Interviewer: The target is a RidA family protein from Pyramidobacter: MKEIMRVKGLKPRGHYALALIHDGLIFISGQLSKDPETGENRPGSMKEETMRALNNVDLILRECGSSRDKVLKTTAFVGSQDDWAAVNQCYAEFFGDRHPARSIVPVGALNAGLKVEIEVIAAVE

The starting antibody Fv, numbered sequentially along each chain, is: VH: EVKLQESGPSLVKPSQTLSLTCSVTGDSIRYGSWSWIRQFPGNRLEYMGFVYYAGDTHYNPSLKSRISITRDTSKNQYYLDLNSVTTEDTAVYYCANLDLDYWGQGTTVTVSS VL: DIELTQSPATLSVTPGNSVSISCRASQSLLLGEGMNYLFWYQQKSHESPRLLIKYATTLVSGIPSRFSGSGSGTDFTLSINSVETEDLAVYFCQQSLDDNFTFGGGTKLEIK

Designer: Every structure and binding effect here is computed, not measured.

Interviewer: What comes of VH Y31Q with VH Y52H?

Designer: The modelled interaction is about as strong, so the starting design remains the reference, our running best. In CDR-H1, Y31 packs against target K2, I21 and C64; glutamine keeps the C64 packing and hydrogen-bonds to K2 and the C64 backbone. In CDR-H2, position 52 trades packing against target K8 and E63 for a hydrogen bond to E63. Polar gains may offset lost packing.

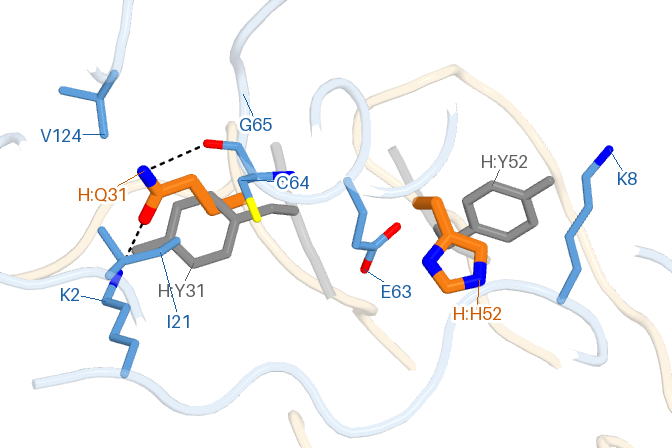
VH Y31Q and Y52H near target K2, K8, E63 and C64, with old side chains gray, new ones orange and target residues blue. The close-ups each come from a single predicted structure, whose polar contacts are dashed; some don't hold up in repeat predictions, and the text doesn't count them.

Interviewer: And VH L98V?

Designer: It outperforms in silico and becomes the reference. The CDR-H3 leucine has no lasting target contact, whereas valine rests against target R6. Backbone hydrogen bonds also appear from VH Y31 to target K2, and from VH G32 and S33 to target E63. Perhaps the shorter side chain lets VH settle closer.

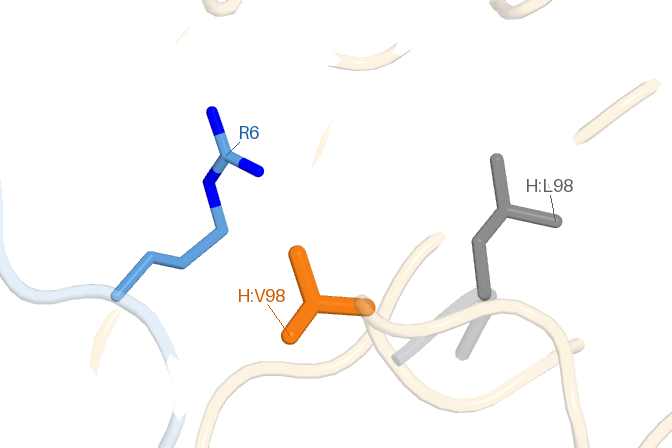
VH L98V with target R6.

Interviewer: How about VL G32Y with VL Y37M?

Designer: That pair is predicted to destabilize the complex greatly. In CDR-L1, G32 only grazes target R13, while Y37 lies against target K11 and hydrogen-bonds to the P12 backbone. The variant cannot be placed reliably, so lost glycine flexibility and the missing Y37 hydroxyl are only possible causes.

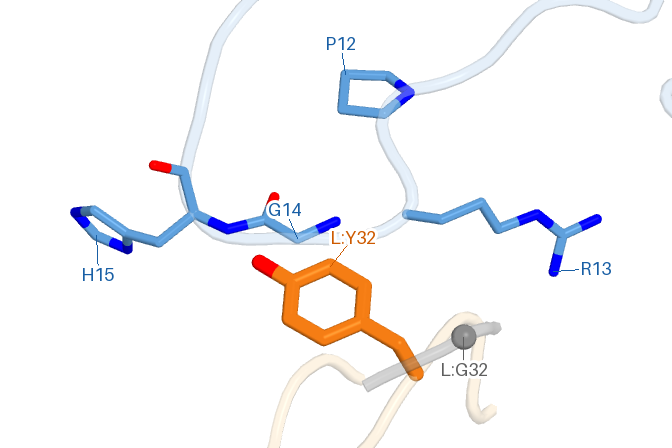
VL G32Y with target P12, R13, G14 and H15.

Interviewer: What do VH Y31K and VH Y53E do?

Designer: The modelled interaction gets stronger, giving a new reference. Lysine retains the tyrosine's contacts with target K2 and I21 but leaves C64. In CDR-H2, glutamate still packs against target E63 and G65, giving up R62 and the backbone bond to E63. VH R30 gains a backbone bond to target G65, while VH D99 loses target M5. The loops may sit better, but neither swap can be credited alone.

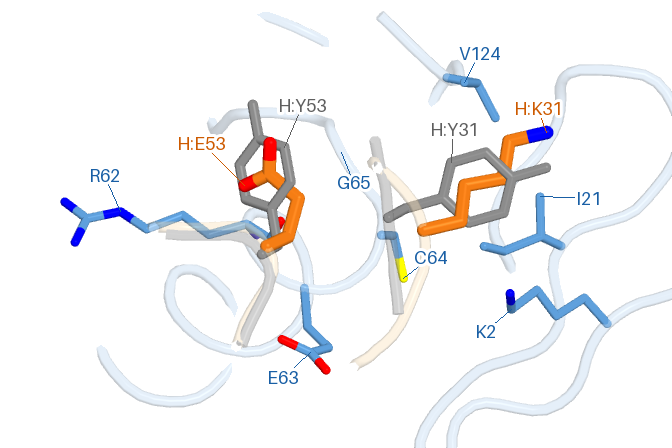
VH Y31K and Y53E with target K2, I21, E63 and G65.

Interviewer: And VH K31Y with VH E53F?

Designer: This variant underperforms badly in silico. Tyrosine adds packing against target C64, G65 and V124, and phenylalanine adds target R62, but the backbone bond between VH R30 and target G65 disappears. Broader contact need not mean a better fit.

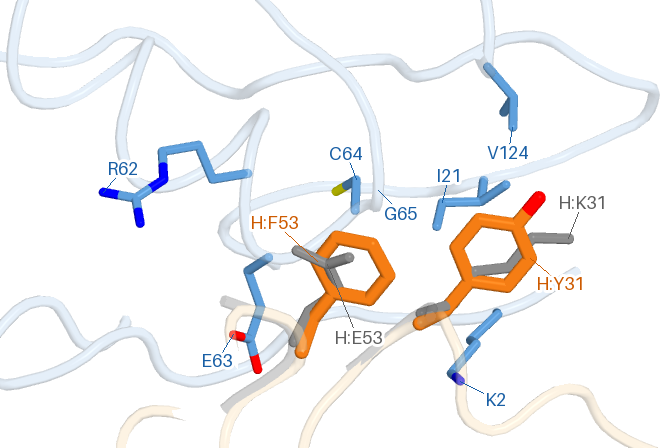
VH K31Y and E53F with target K2, R62, C64, G65 and V124.

Interviewer: What about VL F101K?

Designer: The modelled interaction gets much weaker. This CDR-L3 phenylalanine lies against target R6, and aromatic rings suit arginine's flat, charged end. No dependable pose emerges with lysine, which plausibly removes that support and brings like charges together.

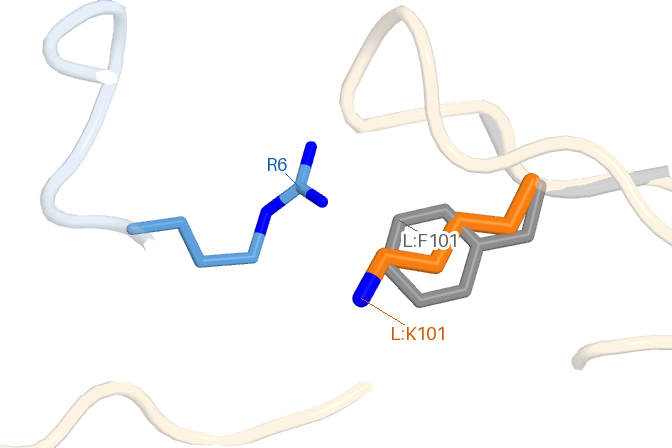
VL F101K, overlaid on the reference pose, with target R6.

Interviewer: And VL L97K?

Designer: Predicted stability is essentially unchanged, and leucine stays. Either residue at this CDR-L3 position hydrogen-bonds to target K11 through its backbone, which probably explains the tolerance.

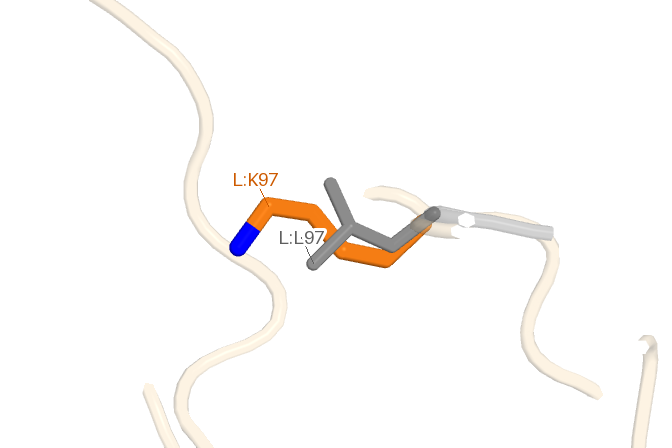
VL L97K, with no target residue near enough to draw.

Interviewer: How does VH E53R fare with VL S96G?

Designer: It is predicted to destabilize the complex severely. Arginine adds hydrogen bonds to target E63 and C64 but puts positive charge near target K2, which loses its salt bridge to VH D27 and its packing with VH K31. The bond from VH R30 to target G65 goes too. In CDR-L3, glycine keeps the backbone bond to target R6 but lacks serine's side-chain bond. Either swap could be responsible.

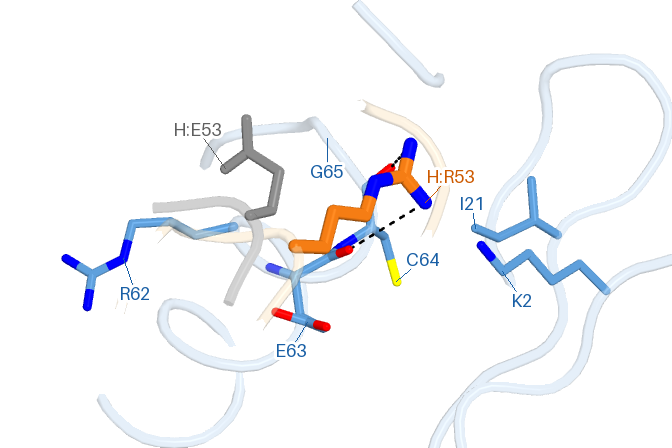
VH E53R with target K2, E63, C64 and G65.

Interviewer: What happens with VH S28T and VL E33D?

Designer: They underperform by a wide margin in silico. VH S28 in CDR-H1 only brushes target K2, and VL E33 in CDR-L1 bonds backbone to backbone with target R13. The variant has no trustworthy pose, and those contacts don't explain why such conservative swaps cost so much.

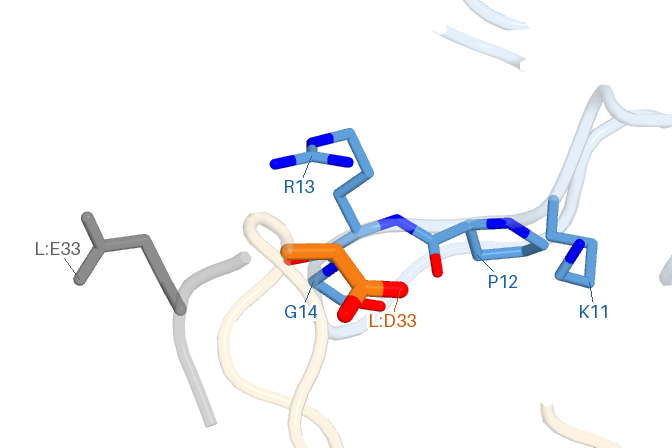
VL E33D, overlaid on the reference pose, with target K11, P12, R13 and G14.

Interviewer: And VH K31S with VH E53Y?

Designer: These swaps are predicted to stabilize the complex, and the variant becomes the reference. Serine keeps the backbone bond to target K2, adds a side-chain bond to it, and packs against C64 instead of I21. Tyrosine restores the backbone bond to target E63. Target K2 also gains packing from VH D27 and a backbone bond from VH S28.

Only VH Y31S separates this variant from the earlier VH L98V reference, so serine accounts for the gain over that design. Its small polar side chain may let CDR-H1 close around target K2.

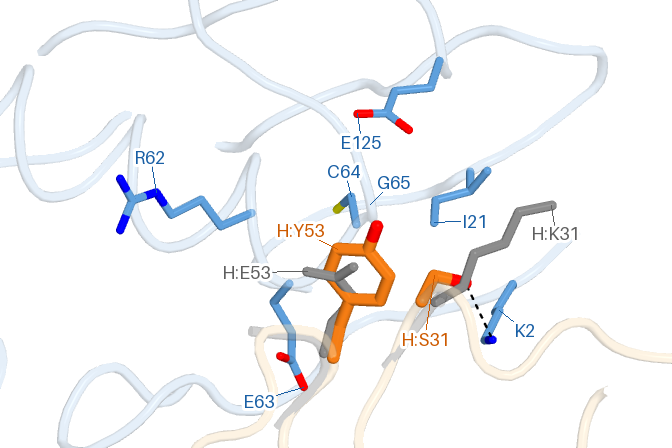
VH K31S and E53Y with target K2, I21, E63, C64 and G65.

Interviewer: What about VH D27E with VH Y52L?

Designer: The modelled interaction gets weaker. Glutamate preserves aspartate's salt bridge and packing with target K2. However, VH Y52 lies against target K8 and hydrogen-bonds to its backbone, whereas leucine merely skims target E63. That loss is the likelier cause.

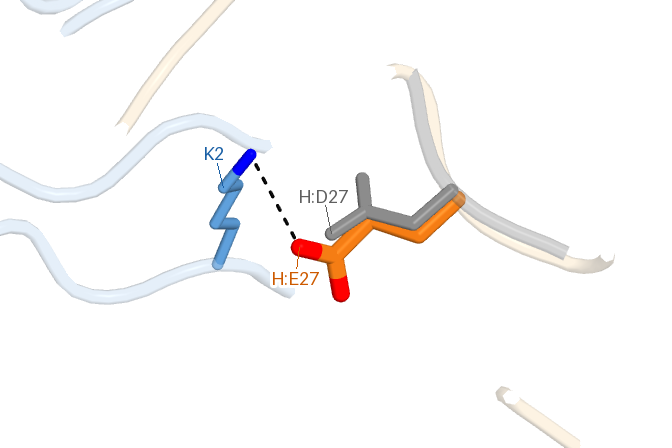
VH D27E with target K2.

Interviewer: How do VH S33Q and VH W34E fare?

Designer: This CDR-H1 pair underperforms in silico. Glutamine still hydrogen-bonds to target E63 and reaches the R6 backbone, but loses serine's backbone bond to E63. Tryptophan's faint contact with target K2 vanishes, and VH D27 and S28 also let go of K2, suggesting that the loop shifts.

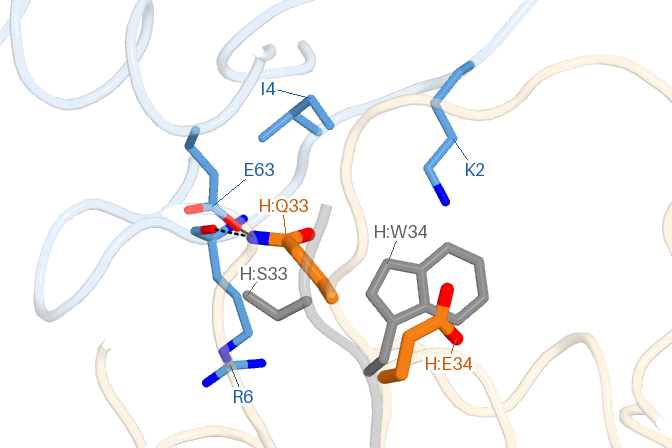
VH S33Q and W34E with target K2, I4, R6 and E63.

Interviewer: And VH I29V with VH Y52L?

Designer: A large destabilization is predicted. Neither residue at position 29 in CDR-H1 holds a steady target contact, and leucine at 52 again gives up the grip on target K8. VH F50 and A54 gain contacts with target R6 and E63, respectively, but CDR-H1 loses some with target K2 and C64.

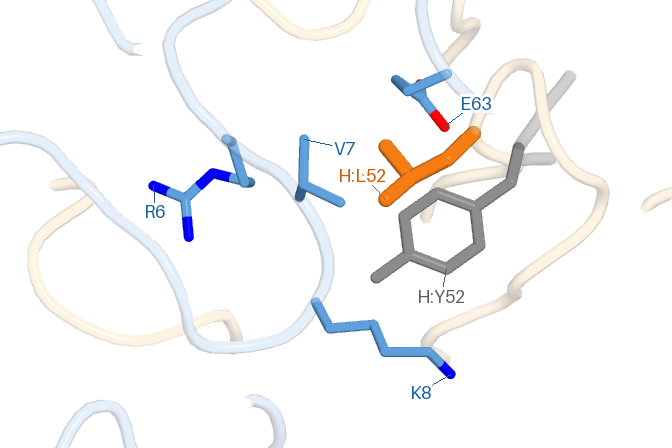
VH Y52L with target R6, V7, K8 and E63.

Interviewer: What does VH Y52L do alone?

Designer: It makes the modelled interaction far weaker. Leucine packs against target E63 instead of K8 and has no hydroxyl for the K8 backbone. The same VH F50 and A54 contacts appear, while VH D27, S28 and S31 each lose a contact with target K2. The tyrosine seems to position the neighboring loop as well. Why the penalty is milder alongside VH D27E is unclear.

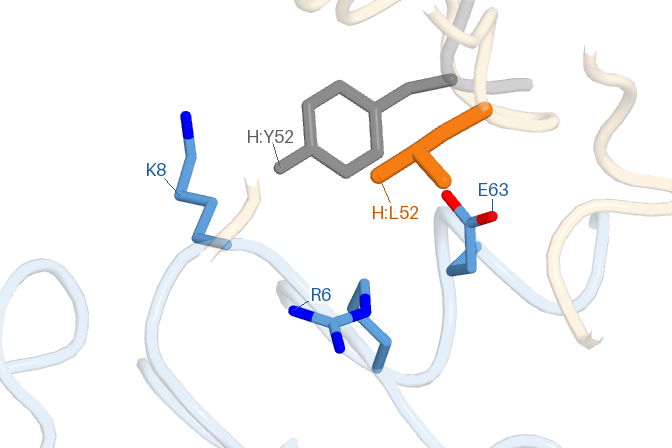
VH Y52L with target R6, K8 and E63.

Interviewer: Which design is best overall?

Designer: The one carrying VH Y31S and VH L98V, with VH Y53 restored. It far outperforms the start in silico, with a confidently predicted interface: VH: EVKLQESGPSLVKPSQTLSLTCSVTGDSIRSGSWSWIRQFPGNRLEYMGFVYYAGDTHYNPSLKSRISITRDTSKNQYYLDLNSVTTEDTAVYYCANVDLDYWGQGTTVTVSS VL: DIELTQSPATLSVTPGNSVSISCRASQSLLLGEGMNYLFWYQQKSHESPRLLIKYATTLVSGIPSRFSGSGSGTDFTLSINSVETEDLAVYFCQQSLDDNFTFGGGTKLEIK

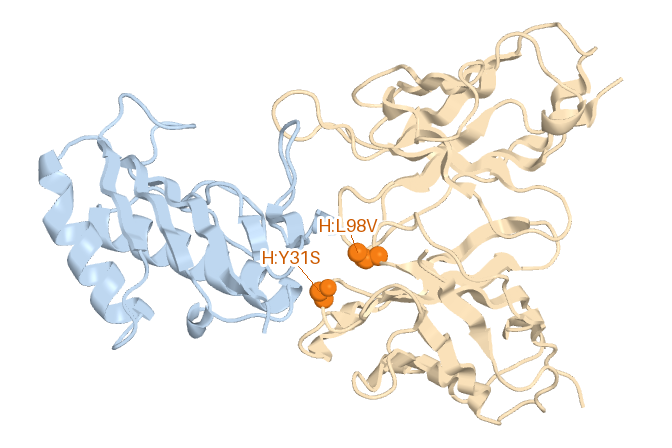
The final complex, with the target pale blue, the binder pale orange and side chains differing from the start as orange spheres.

Interviewer: What does this target want from a binder?

Designer: Around target K2, the predictions favor an acidic VH 27 and a small, polar serine at VH 31. They favor tyrosine at VH 52 for target K8, with VH G32, S33 and Y53 holding target E63. Target R6 is best served by compact VH V98 and aromatic VL F101, alongside polar VL S96 and acidic VL D99. VL 97 tolerates lysine.

They also favor leaving CDR-L1 intact along target K11 to G14, and avoiding leucine at VH 52 and lysine at VL 101. Arginine at VH 53 and the VH S33Q and W34E combination look unfavorable too, though the evidence for these and for CDR-L1 comes only from paired swaps.